Side-chain swaps in a nanobody against DmpM

A strand glutamate, set within a run of aspartates, marks this site on DmpM, the stimulatory component of phenol 2-monooxygenase from Pseudomonas sp. The binder is a 121-residue nanobody. Every structure and binding effect described here is inferred by computation, and none is measured.

Target sequence: SSLVYIAFQDNDNARYVVEAIIQDNPHAVVQHHPAMIRIEAEKRLEIRRETVEENLGRAWDVQEMLVDVITIGGNVDEDDDRFVLEWKN

Starting nanobody: EVQLVESGGGVVQPGGSLRLSCAASGFTLSNRYMYWYRQAAGIERELIASIIKGGTTKYVKSVKGRFTISRDNSENTMYLQMNSLRAEDTGLYYCATLLYDPRTGEWHMHWGQGTLVTVSS

Modelled complex:
Amino acid sequence: SSLVYIAFQDNDNARYVVEAIIQDNPHAVVQHHPAMIRIEAEKRLEIRRETVEENLGRAWDVQEMLVDVITIGGNVDEDDDRFVLEWKN
Amino acid sequence: EVQLVESGGGVVQPGGSLRLSCAASGFTLSNRYMYWYRQAAGIERELIASIIKGGTTKYVKSVKGRFTISRDNSENTMYLQMNSLRAEDTGLYYCATLLYDPRTGEWHMHWGQGTLVTVSS
Repeated sequence: SSLVYIAFQDNDNARYVVEAIIQDNPHAVVQHHPAMIRIEAEKRLEIRRETVEENLGRAWDVQEMLVDVITIGGNVDEDDDRFVLEWKN
Repeated sequence: EVQLVESGGGVVQPGGSLRLSCAASGFTLSNRYMYWYRQAAGIERELIASIIKGGTTKYVKSVKGRFTISRDNSENTMYLQMNSLRAEDTGLYYCATLLYDPRTGEWHMHWGQGTLVTVSS
């Protein structure tokens, strides 16, 4: 499988991040479970600081979301502006 | 097994300094994304400092210029140097990293137990 994914605790802060992921990754599939939101896509998901900041209406660091993360599948590439999940061989 | 153990917390006066340590066992810290978070009573755990891609360090606004994150790969330990401490810095300080679980094939945040910092006059 070449799916990458990230799962968040279902709370208000996580929902702003989820909305941003949907905006920036139109190929992503969102699955709602009890107390959890899982987002998956083929090969690549990108979480952009700027989009999350627009949704929240305030400054936000990409690393803030990690408090709400349950699990991650895929290769993680993290910098100041983005959190990227990529399929690895 | 896999552990992160924070130490170095204590009681300090405003304007004072502390150095926190985060010792890793069961895995190596080198080339990892590493984070410090803190939690004051009645508040959600908040990010304060990170080591990210390429070893770049970054800080939230409230600690920038006062706190310094660093890593000593030979000691398998991360540090947080805290200077010019203020009452609002009081809280439980956690180190964290993303760890791979070969049983599930997934990454999870792994947290230490925390070390308490009290800044009181």

Numbering runs sequentially along each chain and follows no antibody scheme. That glutamate is the target's Glu78, initially met by the nanobody's Tyr33, Tyr35 and Ile52. The target also offers helical Gln63, Leu66 and Val67, and a strand carrying Ile70 to Ile72. Each candidate is built from the reference, the best design so far, and compared with it.

Candidate 1. Should we worry that tyrosine in place of Ile52, phenylalanine in place of Tyr100 and threonine in place of Trp107 might wreck binding?

Result: No, predicted binding is about the same, and the start remains the reference. In CDR2, Ile52 rests against the target's Gln63 and Glu78 to Asp80. Tyrosine trades some of that packing for hydrogen bonds to Gln63, Asp79 and Asp80. In CDR3, Thr107 keeps the backbone pairing with target Ile72 but loses a bond to Gly74, while position 100 has no lasting contact. Gains and losses may cancel.

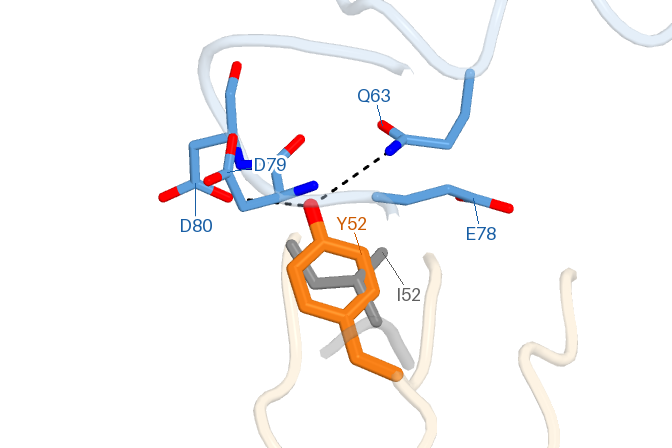
Tyrosine (orange) in place of Ile52 (gray), with target Gln63, Glu78, Asp79 and Asp80 in blue. Each close-up shows one of several predicted models, with close polar atoms joined by dashes; only those that persist from model to model count as bonds in the text.

Candidate 2. Is valine in place of Tyr33, with leucine in place of Ile52 and threonine in place of Trp107, an upgrade?

Result: No, a predicted downgrade. Tyr33 in CDR1 hydrogen-bonds to the target backbone at Val76 and Glu78, whereas the short, nonpolar valine only leans on Glu78. Leu52 loses touch with target Gln63 and Glu78, although Thr107 retains the backbone bonds. The cost cannot be assigned to one swap.

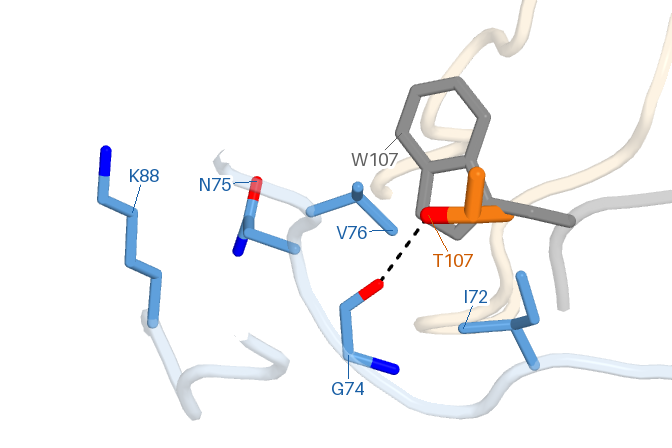
Threonine in place of Trp107, with target Ile72, Gly74 and Val76.

Candidate 3. True or false: valine in place of Tyr33, tyrosine in place of Lys58 and threonine in place of Trp107 make a weaker binder.

Result: True, it is predicted to be far weaker. Lys58 in CDR2 forms salt bridges with target Asp61 and Asp80, which a neutral tyrosine cannot supply. No reliable binding arrangement emerges, so the new contacts are unknown.

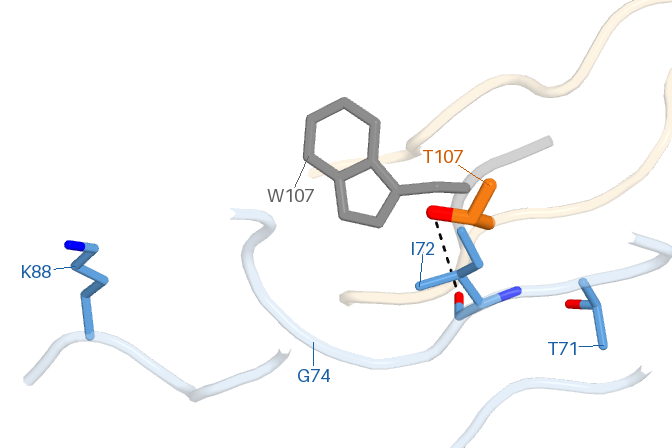
Threonine in place of Trp107, with target Thr71, Ile72 and Gly74.

Candidate 4. What is the effect of valine in place of Tyr33 and threonine in place of Trp107?

Result: Negative, by prediction. Val33 again lacks tyrosine's hydrogen bonds, and Thr107 holds only the backbone pairing with target Ile72. Candidate 3 differs solely by Tyr58, so that swap appears responsible for its steeper fall.

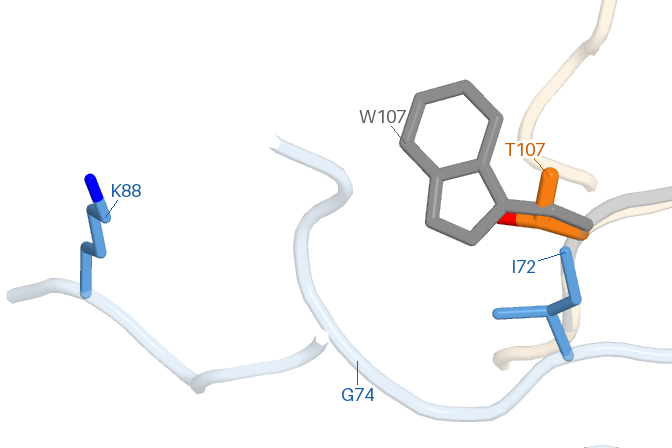
Threonine in place of Trp107, with target Ile72, Gly74 and Lys88.

Candidate 5. Is there reason to fear asparagine in place of Ser50 together with leucine in place of Ile52?

Result: Probably, as modelled binding seems to worsen. In CDR2, Ser50 only grazes target Gln63, and the longer asparagine settles against it. Leu52, however, keeps only target Asp79 among isoleucine's partners, and Tyr33 shifts from target Val76 to Asp77. The lost packing may outweigh the gain.

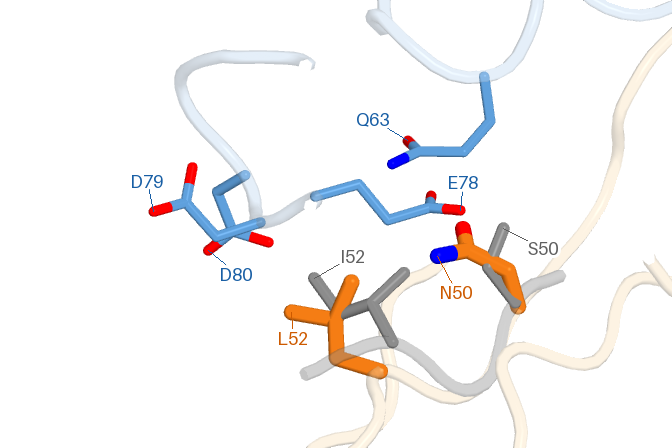
Leucine in place of Ile52 and asparagine in place of Ser50, with target Gln63 and Glu78 to Asp80.

Candidate 6. Do valine in place of Tyr33, tyrosine in place of Ile52 and serine in place of Thr56 amount to an upgrade?

Result: No, more of a predicted sidegrade, so the start is still the reference. The hydrogen bonds at position 33 disappear, as does the salt bridge from nanobody Lys53 to target Asp77. Tyr52 adds a hydrogen bond to target Gln63, which may compensate. Position 56 in CDR2 has no stable contact either way.

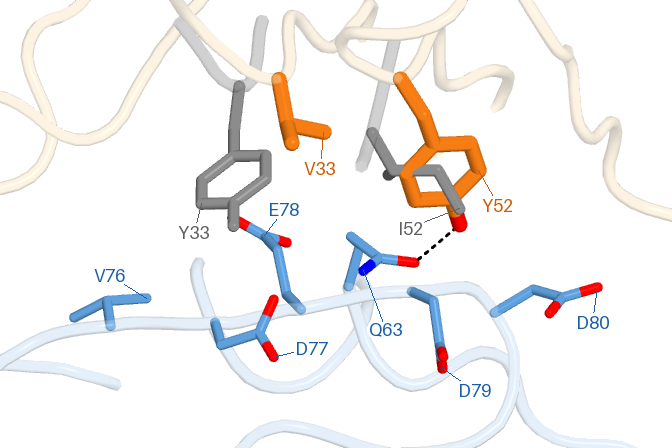
Tyrosine in place of Ile52 and valine in place of Tyr33, with target Gln63 and Val76 to Asp80.

Candidate 7. True or false: lysine in place of Asn31, leucine in place of Met34 and tyrosine in place of His108 weaken binding.

Result: False, predicted binding strengthens, and all three swaps enter the reference. Neither CDR1 position, 31 or 34, steadily touches the target before or after. His108 in CDR3 bonds to the backbone of target Ile70 and lies against Thr71, while tyrosine merely brushes Ile70. These contacts do not explain the gain.

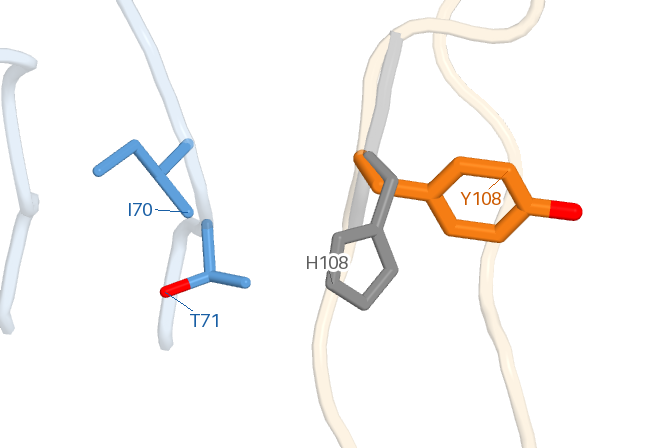
Tyrosine in place of His108, with target Ile70 and Thr71.

Candidate 8. What verdict describes the effect of phenylalanine in place of Tyr100?

Result: Positive, as computed, and Phe100 joins the reference. The swap removes a hydroxyl from a CDR3 ring that makes no persistent target contact in either form. An effect on the loop's own shape is possible, but the interface offers no explanation.

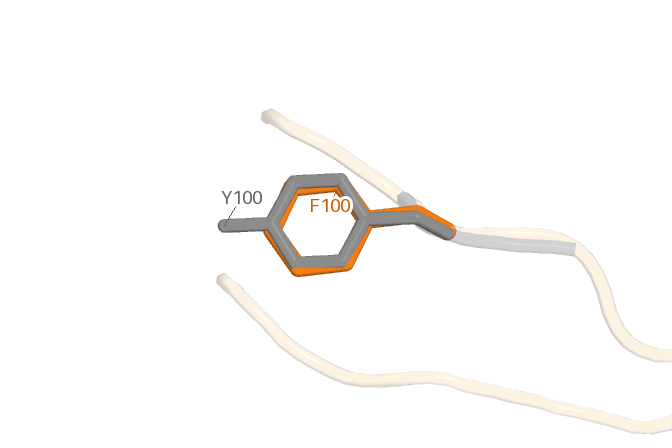
Phenylalanine in place of Tyr100, with no target residue near enough to draw.

Candidate 9. Should we worry about tyrosine in place of Ile52 with serine in place of Thr56?

Result: No, binding is predicted to improve slightly, and both are carried forward. Tyr52 preserves most of isoleucine's packing and hydrogen-bonds to the side chain and backbone of target Asp80, plausibly a better match for this polar patch. Ser56, like threonine, stays out of steady contact. Tyr33 moves its bond from target Val76 to Asp77, while nanobody Lys53 loses its salt bridge there, perhaps limiting the gain.

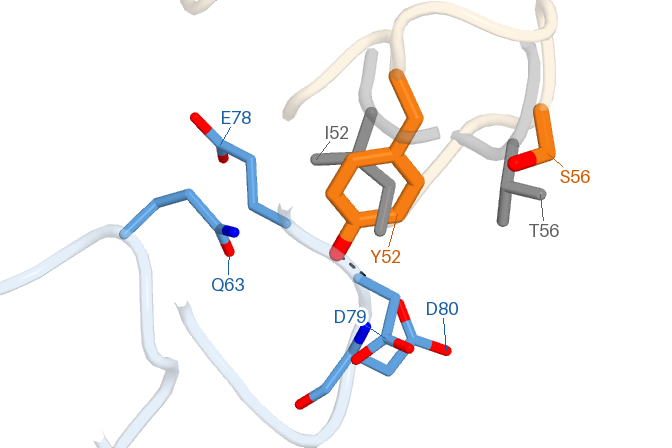
Tyrosine in place of Ile52 and serine in place of Thr56, with target Gln63 and Glu78 to Asp80.

Candidate 10. Is histidine in place of Tyr33 an upgrade?

Result: No, a large predicted downgrade. Tyr33 lies against target Asp77 and Glu78 and hydrogen-bonds to both. With histidine, the nanobody cannot be placed with confidence. The smaller polar ring may fit poorly here, though there are no dependable new contacts to confirm it.

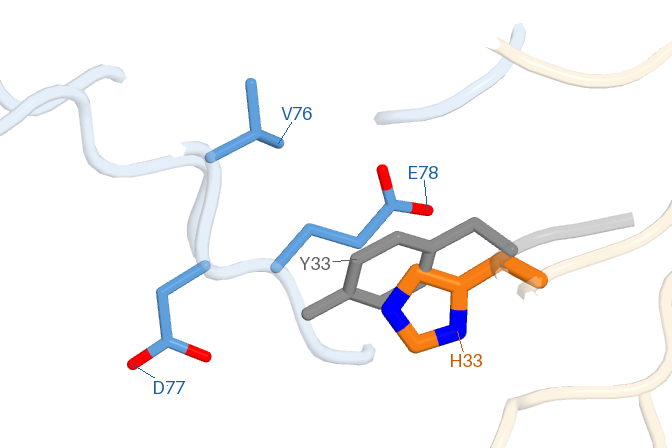
Histidine in place of Tyr33, with target Val76, Asp77 and Glu78.

Candidate 11. True or false: isoleucine in place of Tyr52, threonine in place of Ser56 and histidine in place of Tyr108 make a weaker binder.

Result: True, much weaker in the prediction. The hydrogen bonds from position 52 to target Asp80 vanish, while His108 regains target Ile70 and Thr71. This sequence differs only at position 108 from candidate 8, which trails the reference just slightly. Tyr108 therefore appears to matter, for reasons its sparse contacts do not reveal.

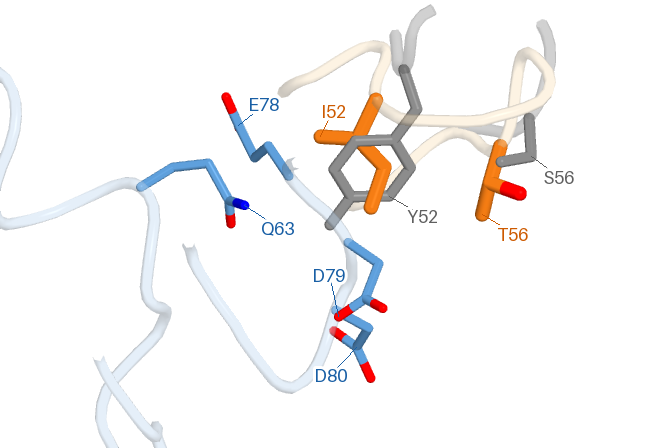
Isoleucine in place of Tyr52 and threonine in place of Ser56, with target Gln63 and Glu78 to Asp80.

Candidate 12. What is the effect of valine in place of Tyr33 with leucine in place of Met109?

Result: Negative, as modelled. Leu109 in CDR3 meets target Leu66 as methionine does. Val33 keeps only its packing against target Glu78, and Tyr52 exchanges its bonds to target Asp80 for one to Gln63. Lost hydrogen bonds are a plausible cause, but neither swap is isolated.

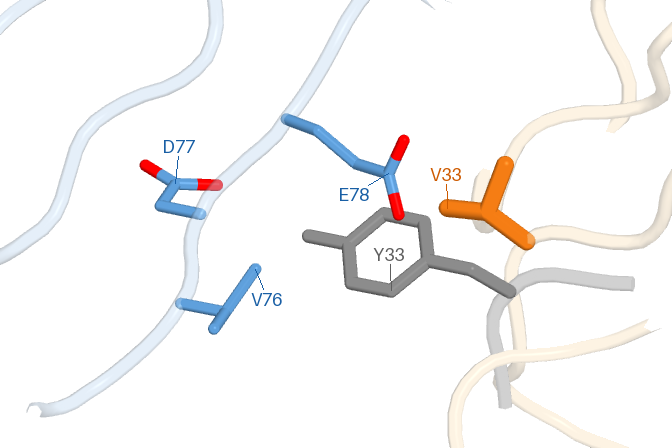
Valine in place of Tyr33, with target Val76, Asp77 and Glu78.

Candidate 13. Might valine in place of Tyr33, tyrosine in place of Lys58 and threonine in place of Trp107 harm the current reference?

Result: Yes, binding is predicted to worsen. Tyr58 touches target Asp61 without lysine's salt bridge, Val33 loses its hydrogen bonds, and Thr107 preserves tryptophan's contacts. The nanobody also shifts, and its framework Tyr37 lets go of target Gln63 and Val67.

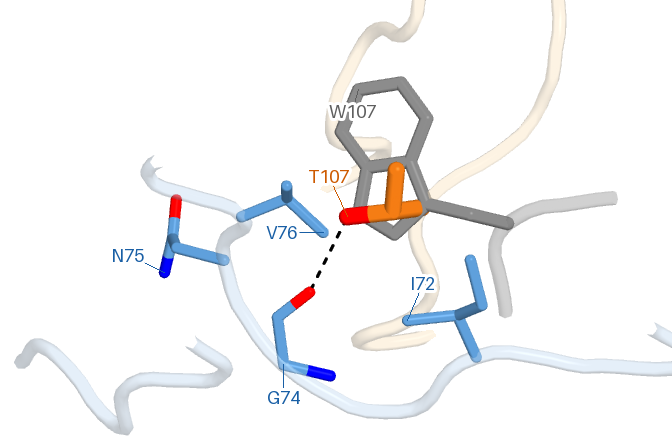
Threonine in place of Trp107, with target Ile72 and Gly74 to Val76.

Candidate 14. Is valine in place of Tyr33, with alanine in place of Lys58 and threonine in place of Trp107, an upgrade?

Result: No, a computed sidegrade, and the reference stands. Val33 and Thr107 behave as in candidate 13, while Ala58 scarcely reaches target Asp61. The two candidates differ only at position 58 and both lack its salt bridge, suggesting that tyrosine's bulk is the trouble. Nanobody Lys53 also recovers its bridge to target Asp77, which may offset the losses.

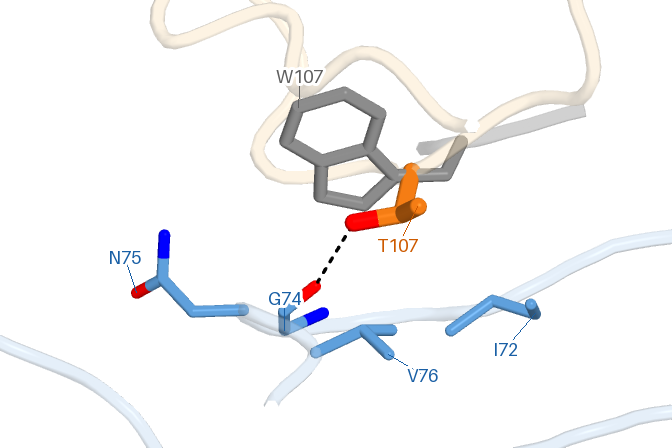
Threonine in place of Trp107, beside target Ile72, Gly74, Asn75 and Val76.

Candidate 15. True or false: valine in place of Tyr33, isoleucine in place of Tyr52 and threonine in place of Trp107 weaken binding.

Result: True, and the predicted loss is large. Val33 touches only target Glu78, Ile52 only target Asp79, and Thr107 keeps target Ile72 but loses Gly74 and Val76. Removing both tyrosines strips their hydrogen bonds from the acidic stretch, which likely contributes.

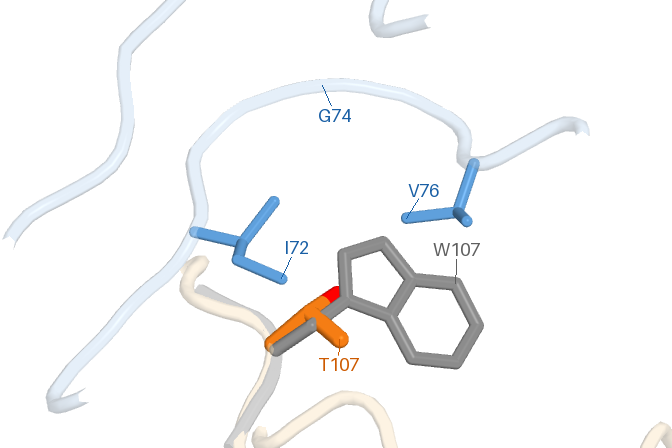
Threonine in place of Trp107, beside target Ile72, Gly74 and Val76.

Candidate 16. What word sums up the effect of asparagine in place of Ser50 with histidine in place of Tyr52?

Result: Negative, and strongly so in the prediction. In the reference, Ser50 skims target Gln63 while Tyr52 spans target Gln63, Asp79 and Asp80. The swaps may crowd one position and shorten the reach of the other, but no trustworthy complex is available to check.

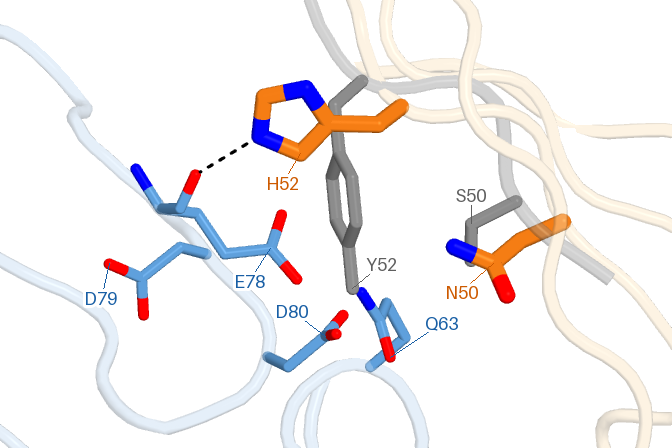
Histidine in place of Tyr52 and asparagine in place of Ser50, with target Gln63 and Glu78 to Asp80.

The best design overall is candidate 9, carrying Lys31, Leu34, Tyr52, Ser56, Phe100 and Tyr108. It is predicted to bind far better than the start, with a confidently modelled interface.

Final nanobody: EVQLVESGGGVVQPGGSLRLSCAASGFTLSKRYLYWYRQAAGIERELIASIYKGGSTKYVKSVKGRFTISRDNSENTMYLQMNSLRAEDTGLYYCATLLFDPRTGEWYMHWGQGTLVTVSS

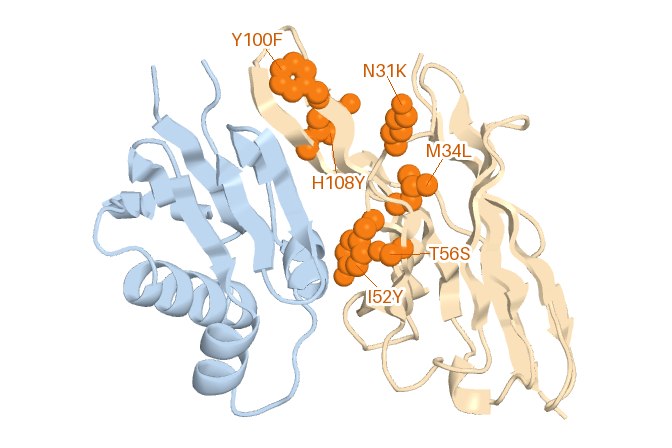
The final complex, with the target pale blue, the nanobody pale orange and side chains changed from the start as orange spheres.

The predictions favor a binder that meets the target's acidic Asp77 to Asp80 with tyrosines at positions 33, 35 and 52, each combining packing with hydrogen bonding. Nanobody Tyr37, Leu47, Met109 and Trp111 cover the target's helical residues with aromatic and nonpolar side chains, Leu98 meets target Phe83, and Glu106 bonds to target Tyr5, though most of these go untested. Position 107 pairs with target Ile72 through its backbone, as either tryptophan or threonine. Lys58 complements target Asp61, although alanine is tolerated in one combination. Phe100 and Tyr108 are preferred despite little direct contact.

The predictions disfavor histidine at nanobody positions 33 and 108, a bulky tyrosine at 58, and the tested combinations containing Asn50 or Leu52. Designs with Val33 break even at best, and only when Tyr52 is present, so keeping both tyrosines is the favored choice.